# A nanobody against a YqcC family protein

The target was a YqcC family protein from Parashewanella, possibly a single domain of it: MTQLIQQKLQLIEQMLKKHDLWSAQTPTTEQLSSTTPFAYDVMPFEQWLQFIFIPKIQFLIDSEQALPSSMSISPMAEHVWGQQAQLEPLIELLKATDTLFND

The starting binder was this nanobody: QVQLQESGGGLVQPGGSLRLSCAASGRTENAWASSWFRQAPGKEREFVAVAYRGSGRTFYADSVQGRFTVSRDDAKNTVYLQMNSLKPEDTAVYYCAIDVMLSILSNVRYWGQGTQVTVSA

Modelled complex:
Amino acid sequence: MTQLIQQKLQLIEQMLKKHDLWSAQTPTTEQLSSTTPFAYDVMPFEQWLQFIFIPKIQFLIDSEQALPSSMSISPMAEHVWGQQAQLEPLIELLKATDTLFND
Amino acid sequence: QVQLQESGGGLVQPGGSLRLSCAASGRTENAWASSWFRQAPGKEREFVAVAYRGSGRTFYADSVQGRFTVSRDDAKNTVYLQMNSLKPEDTAVYYCAIDVMLSILSNVRYWGQGTQVTVSA
């Protein structure tokens, strides 16, 4: 289970880079101060994945803590990227990642 | 809760170096990221650097990239900021912050009280 999720994190990073969604610049102070779900009001979903989601999941893996159950990130991916056909493989990757959280 | 104490600030000449420390105490088991911010007089607080606990990845503001290094000592619950090649524009109060995970979607951030760094020409 942990190895499968680690592999998904690596694939998410690779796909974000492939589609020029991986930021070379760090988030702003305002973006890092958000308390809204997915930081929706202050950062793009891809930056939330890069600077919040991936680091949090990696921390849980490395500290051998329980991963979230019943969490679902792919609905947000469909919301923000659903009309961009070139991003469908990234949406499908996030759906597959959600399946691992529900095991 | 978490308490943070910065130290290591002071007065330094341009081109000099300082090492800031941020010691954390309290419930830190779910602390997943440690950050440095700074606030110059009359300006808004701005991001300087972040260190992620799990991956060990670090990120820096463009203005300090290549000059500042953030690091952690997990045994001491301490994060450091090594500041080299200091410039007058680095003059600010430096704050550490620690992010404690409540869930994937929510987080509590704790702040230290700040330490003054002055780079005088």
């Amino acid at each position: 289970m942990t190895q499968l999720i680690q592999q998904k994190l690596q694939l998410i990073e690779q796909m974000l880079k492939k589609h020029d969604l991986w930021s070379a610049q760090t988030p702003t102070t305002e973006q890092l101060s958000s308390t809204t779900p997915f930081a929706y009001d202050v950062m793009p979903f891809e930056q939330w994945l890069q600077f919040i989601f991936i680091p949090k999941i990696q921390f849980l893996i490395d500290s051998e803590q329980a991963l979230p159950s019943s969490m679902s990130i792919s609905p947000m991916a469909e919301h923000v990227w659903g009309q961009q056909a070139q991003l469908e493989p990234l949406i499908e990757l996030l759906k597959a990642t959600d399946t691992l959280f529900n095991d | 809760q978490v308490q943070l104490q910065e130290s290591g600030g002071g007065l330094v000449q341009p081109g000099g170096s300082l090492r800031l420390s941020c010691a954390a105490s309290g419930r830190t088991e779910n602390a997943w990221a440690s950050s440095w911010f700074r606030q110059a007089p009359g300006k808004e607080r701005e991001f300087v650097a972040v260190a992620y606990r799990g991956s060990g990845r670090t990120f820096y503001a463009d203005s300090v990239q290549g000059r500042f290094t953030v690091s952690r000592d997990d045994a001491k619950n301490t994060v450091y900021l090594q500041m080299n090649s200091l410039k007058p524009e680095d003059t600010a109060v430096y704050y550490c912050a620690i992010d404690v995970m409540l869930s994937i979607l929510s987080n509590v951030r704790y702040w230290g009280q700040g330490t003054q760094v002055t780079v005088s020409a």

The site was largely helical, centred on target F51, P55, K56 and F59. The nanobody's CDR1 and CDR2 lay against these residues, while CDR3 hydrogen-bonded to K56 and reached target F38 and W48.

Every structure and binding outcome here was a computed prediction, never a measurement. Numbering runs sequentially along each chain. Each round modified the reference, the best design up to that point; substituted residues are the binder's, and their contact partners the target's.

## 1. Y52->E + S103->D

Y52 hydrogen-bonded to the backbone of target F51 and rested on P55, while S103's backbone bonded to K56. Binding was evaluated for the pair, which was predicted to hurt it severely. The variant could not be placed reliably, leaving no contacts to explain why.

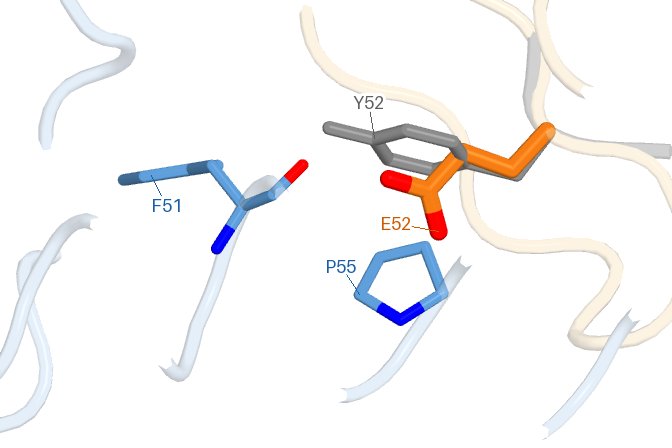
Y52->E, overlaid on the earlier pose near target F51 and P55, with the old side chain gray, the new one orange and target residues blue. Each close-up shows one of several predicted models, with close polar atoms joined by dashes; the text goes by what most predictions agree on, which may be fewer bonds.

## 2. F59->Y + N107->H

Binder F59 lay against target T26 and F51, and N107 only brushed K56. After these substitutions, the binder showed a predicted gain in affinity and became the reference. Y59 kept both contacts, while H107 rested against K56 and hydrogen-bonded to it. That added grip may have helped, though neither change was tried alone.

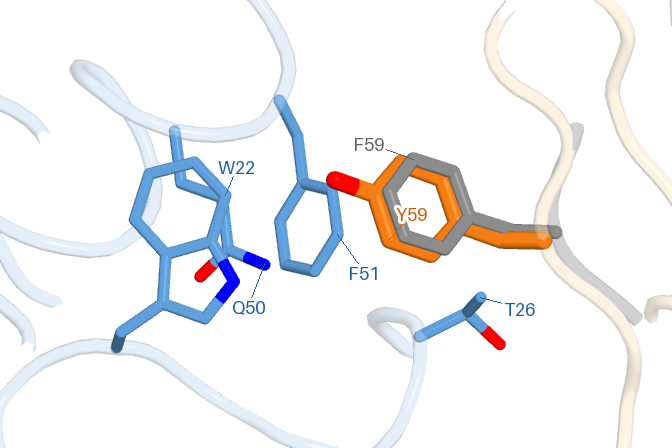
F59->Y beside target W22, T26, Q50 and F51.

## 3. L105->T + R109->F

L105 nestled against target F38 and W48, and R109 against L32. The predicted effect on binding: unfavorable. T105 hardly reached the aromatics, F109 shifted to S33, and H107 traded K56 for the backbone of S34. Threonine was probably too short and polar for that aromatic patch.

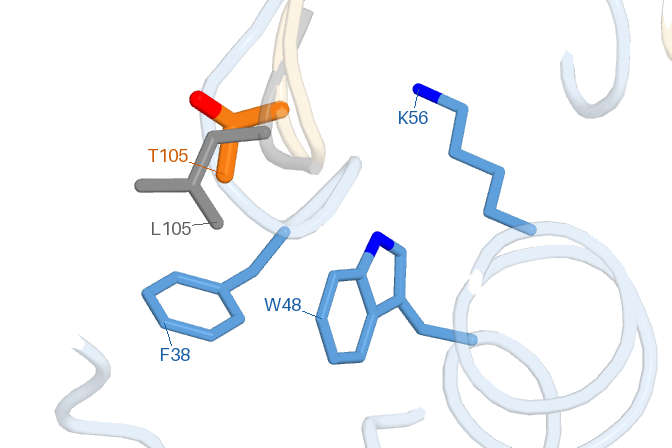
L105->T with target F38, W48 and K56.

## 4. W32->Y + R109->A

W32 spanned target I52, P55, K56 and F59, while R109 touched L32. When evaluated, this pair was predicted to hurt binding. Y32 lost I52 and A109 held no lasting contact, so both smaller side chains apparently left surface uncovered.

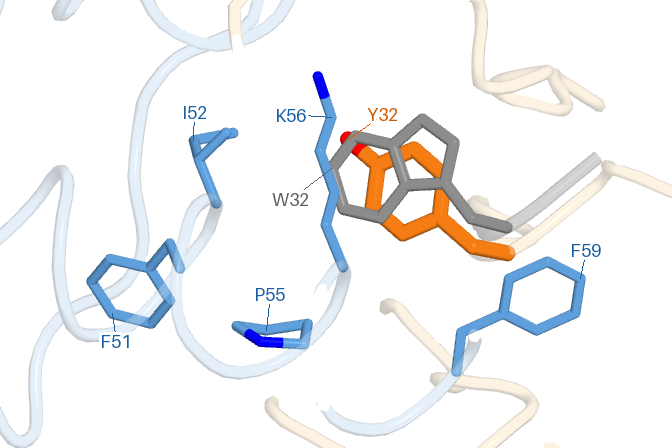
W32->Y among target F51, I52, P55, K56 and F59.

## 5. R57->I + Y59->F + S103->Y

R57 formed a salt bridge with target E13, Y59 lay on T26 and F51, and S103's backbone bonded to K56. Afterwards, the binder showed a large predicted loss in affinity. No dependable pose emerged. Isoleucine cannot make a salt bridge, but any of the changes could have contributed.

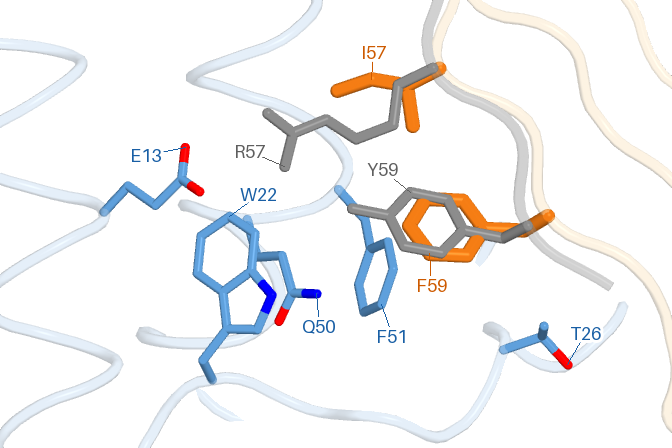
Y59->F and R57->I near target E13, W22, T26 and F51.

## 6. Y59->T + S106->N

Y59 covered target T26 and F51, and S106's backbone bonded to K56. The prediction for this pair: strongly unfavorable. N106 kept its bond, but T59 only grazed T26, and binder Y52 lost its hold on F51. A short side chain at 59 may have left its neighbour unsupported.

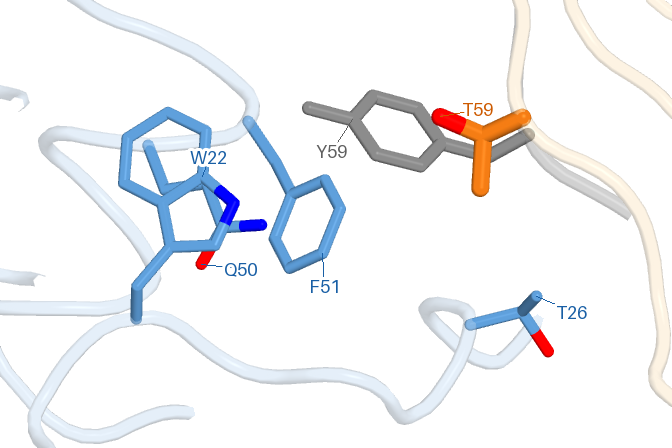
Y59->T beside target T26, Q50 and F51.

## 7. N30->R + L105->Y

N30 hydrogen-bonded to target Q65, and L105 sat against F38 and W48. Binding was evaluated for both together, and they were predicted to help, giving a new reference. R30 kept Q65, and binder E29 added a backbone bond to it. Y105 retained the aromatics and bonded to the backbone of S72, although binder I104 lost W48. The added hydrogen bonds plausibly outweighed that loss.

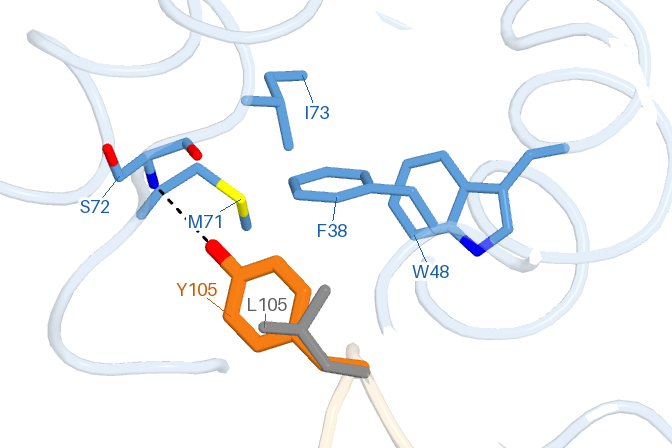
L105->Y with target F38, W48 and S72.

## 8. G54->I + S103->T

G54 lay just within reach of target Q58, F59 and D62, and S103's backbone bonded to K56. With both replaced, predicted affinity fell far below the reference. Yet I54 contacted F59, D62 and S63, and T103 kept its bond, so the contacts offered no explanation. Branched side chains may have strained the loops.

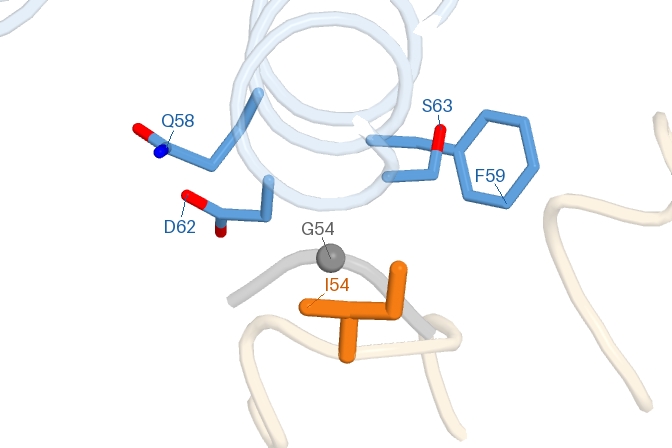
G54->I facing target Q58, F59, D62 and S63.

## 9. R30->E + W32->Y

R30 bonded to target Q65, and W32 covered I52, P55, K56 and F59. The computed verdict: strongly unfavorable. The binder found no trustworthy placement, so the charge reversal and the smaller ring could not be judged separately.

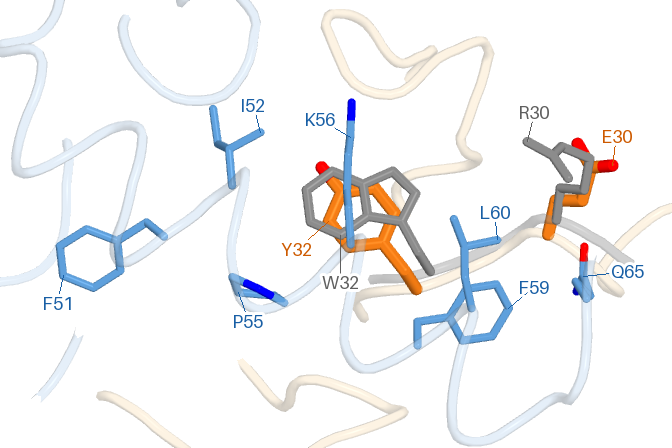
W32->Y and R30->E near target I52, P55, K56, F59 and Q65.

## 10. W32->F + G54->Y + Y59->F

W32 lay across the target's central helix, G54 skirted Q58, F59 and D62, and Y59 touched T26 and F51. On evaluation, the trio was predicted to hurt binding badly. F32 lost I52 and P55, binder F59 lost T26, and binder Y105 lost W48. Y54 reached target F59, D62 and S63, apparently without compensating for the thinner coverage elsewhere.

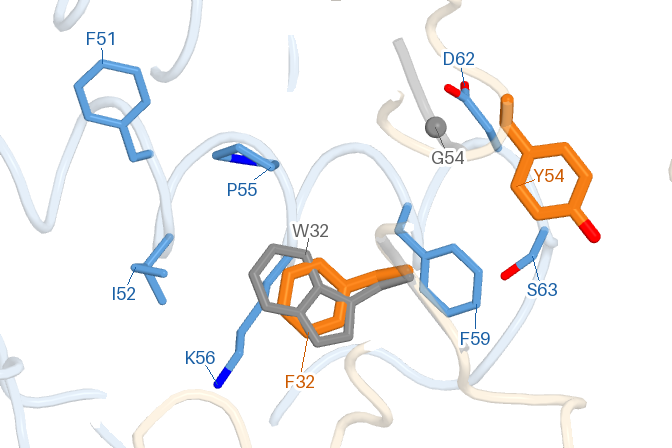
W32->F and G54->Y by target I52, P55, K56, F59 and D62.

## 11. S55->A + L102->I + Y105->M

S55 made glancing contact with target Q58 and D62, L102 had no stable partner, and Y105 touched F38 and W48 while bonding to S72. After these substitutions, the binder gained predicted affinity and became the reference.

A55 settled against Q58 and made a backbone bond to D62, while I102 remained uninvolved. M105 gave up S72 but kept both aromatics, and binder I104 regained W48. Flexible methionine may have shared that patch more easily, though A55 could equally explain the gain.

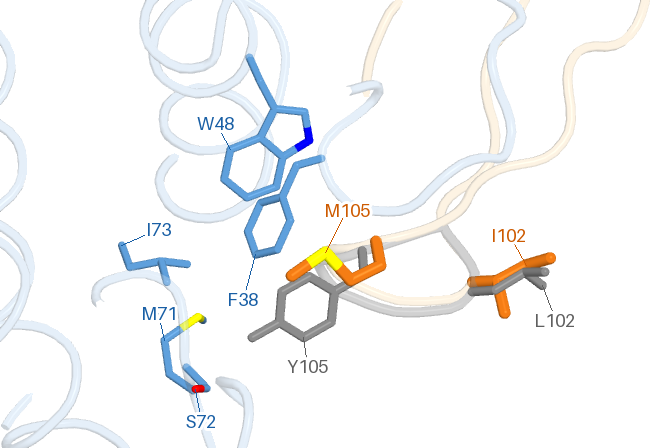
Y105->M and L102->I, with target F38, W48 and S72.

## 12. V50->M + Y59->R

V50 had no consistent partner, and Y59 rested on target T26 and F51. The predicted effect: essentially none, so the reference stayed. R59 kept only T26, while M50 reached P27 and L32. The new contacts may have offset the lost one.

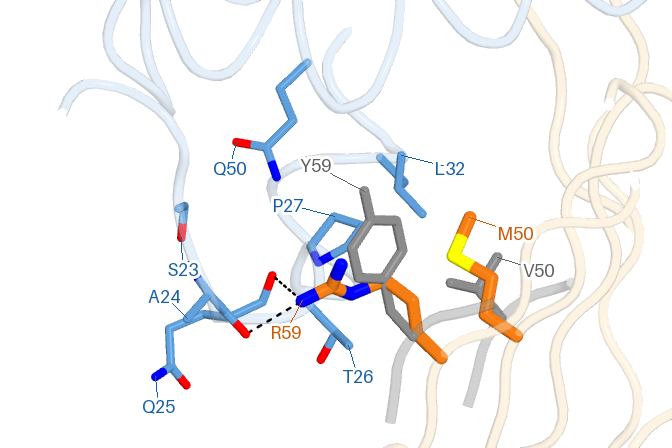
Y59->R and V50->M near target T26, P27 and L32.

## 13. E29->K + R30->H + H107->F

E29 and R30 bonded to target Q65, and H107 to both K56 and the backbone of L32. Binding was evaluated for the set, with a steep decline predicted. Q65 stayed engaged, but F107 merely leaned on K56, and binder Y59 lost T26. Although framework F47 gained contacts, losing histidine's hydrogen bonds was a likely cost.

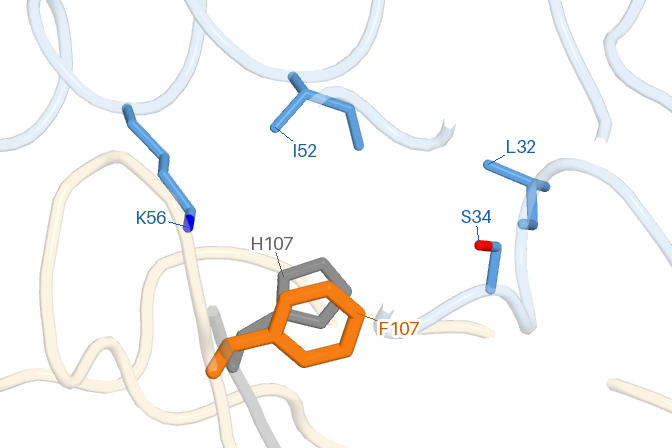
H107->F among target L32, S34, I52 and K56.

## 14. S106->Y + H107->R

S106's backbone bonded to target K56, while H107 bridged K56 and L32. After this change, predicted affinity dropped sharply. Y106 kept its bond and added P37, and framework F47 gained contacts. However, R107 held L32 without K56, and binder R109 lost L32. Arginine's positive charge may have been unwelcome beside the lysine.

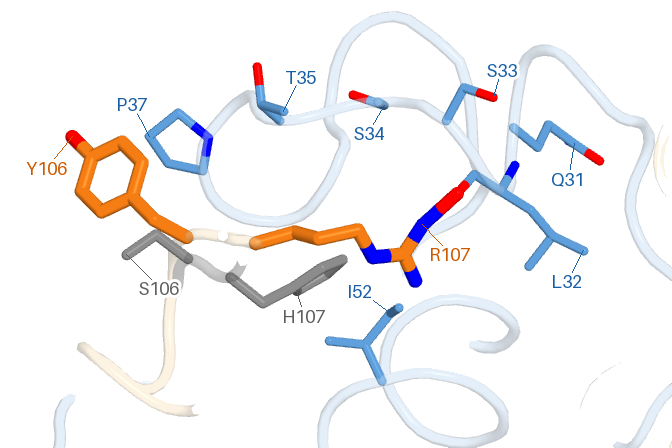
H107->R and S106->Y near target L32, S34 and P37.

## 15. R30->N + Y59->F + I104->V

R30 bonded to target Q65, Y59 touched T26 and F51, and I104 sat among W48, F53, K56, I57 and P68. The modelled result: unfavorable. Positions 30 and 59 kept their partners, but binder E29 lost Q65. V104 kept its backbone bond and gained M71, yet no longer pressed against K56 or I57, suggesting that it filled the pocket less well.

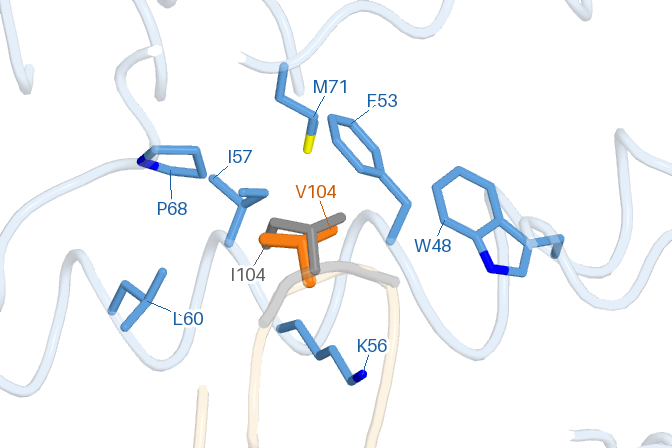
I104->V among target W48, F53, K56, I57, P68 and M71.

## 16. G54->T + S103->Q + M105->I

G54 skimmed target Q58, F59 and D62, S103's backbone bonded to K56, and M105 lay on F38 and W48. Evaluated together, the substitutions were predicted to hurt binding greatly. Q103 kept its bond, I105 added P37, and T54 met Q58 and F59, but binder A55 lost Q58 and D62. The side chain at 54 may have displaced its neighbour.

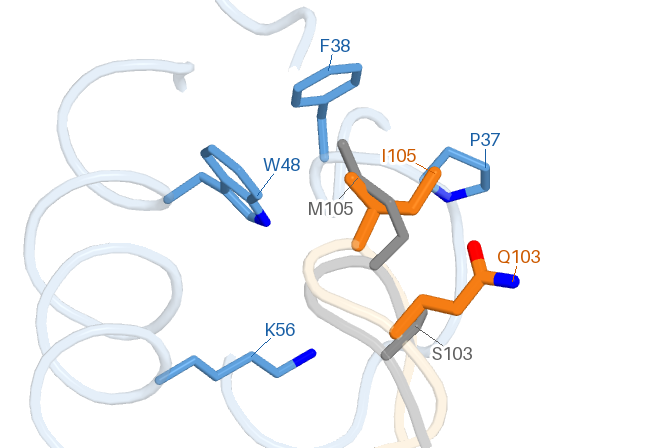
M105->I and S103->Q with target P37, F38, W48 and K56.

## 17. R30->L + G54->V

R30 hydrogen-bonded to target Q65, and G54 sat at the edge of Q58, F59 and D62. The resulting binder showed a large loss in predicted affinity. L30 touched Q65 without bonding, and binder E29's bond vanished too. V54 met Q58 and F59 while binder A55 again lost both partners, consistent with a turn that suited glycine.

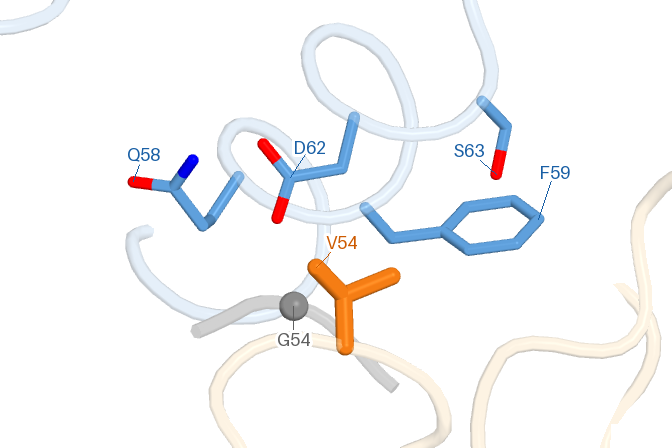
G54->V facing target Q58, F59, D62 and S63.

## 18. Y52->Q + R53->W

Y52 lay on target F51 and P55 and bonded to F51's backbone, while R53 rested on target F59. The prediction: unfavorable. Q52 kept the bond and P55 but no longer lay against F51, and W53 scarcely reached F59. Binder A55 also moved from Q58 and D62 to P55. Preserving the hydrogen bond was apparently not enough.

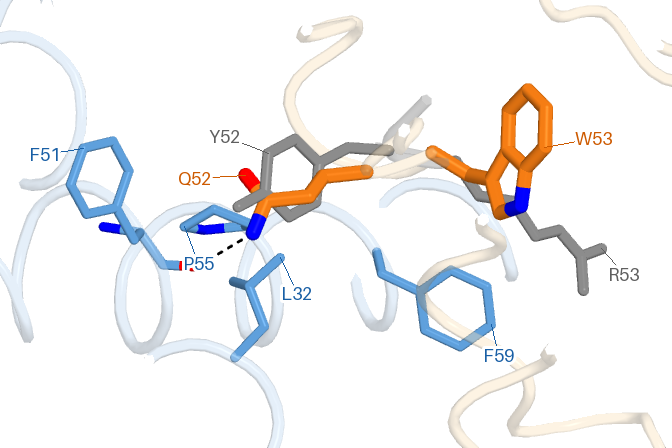
Y52->Q and R53->W near target L32, F51, P55 and F59.

## What the predictions favored

The best design came from round 11 and carried N30->R + S55->A + F59->Y + L102->I + L105->M + N107->H: QVQLQESGGGLVQPGGSLRLSCAASGRTERAWASSWFRQAPGKEREFVAVAYRGAGRTYYADSVQGRFTVSRDDAKNTVYLQMNSLKPEDTAVYYCAIDVMISIMSHVRYWGQGTQVTVSA

It was predicted to bind far better than the start, with moderate confidence in the modelled interface.

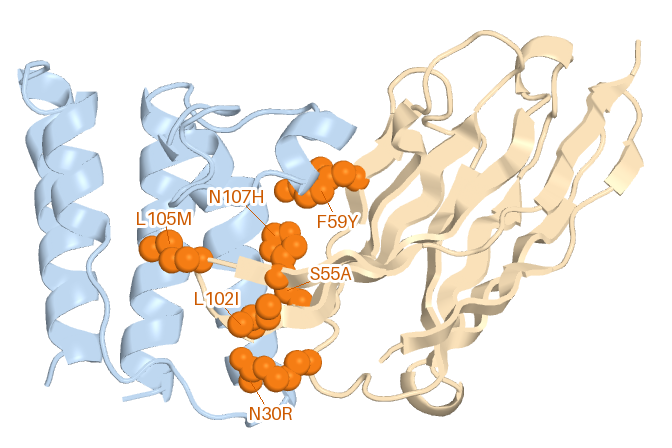
The final complex, with the target pale blue, the binder pale orange and side chains differing from the start as orange spheres.

Because substitutions always came in groups, preferences at single positions remained inferences. The predictions favored broad aromatics on the target's central helix, with binder W32 across I52, P55, K56 and F59, and binder Y52 on F51 and P55. Position 59 suited tyrosine, though long arginine was tolerated alongside M50.

In CDR3, they favored I104 in the hydrophobic pocket and methionine, or else tyrosine, at 105 against target F38 and W48. Target K56 was held by the backbones of binder 103, 104 and 106, and by H107. At the rim, the best design used R30 for target Q65, A55 for Q58 and D62, R57 for E13 and R109 for L32.

The predictions argued against smaller rings at 32, threonine at 59 or 105, and phenylalanine or arginine at 107. Above all, they favored keeping G54 and S103 small: every variant replacing either fared far worse, even when it added contacts.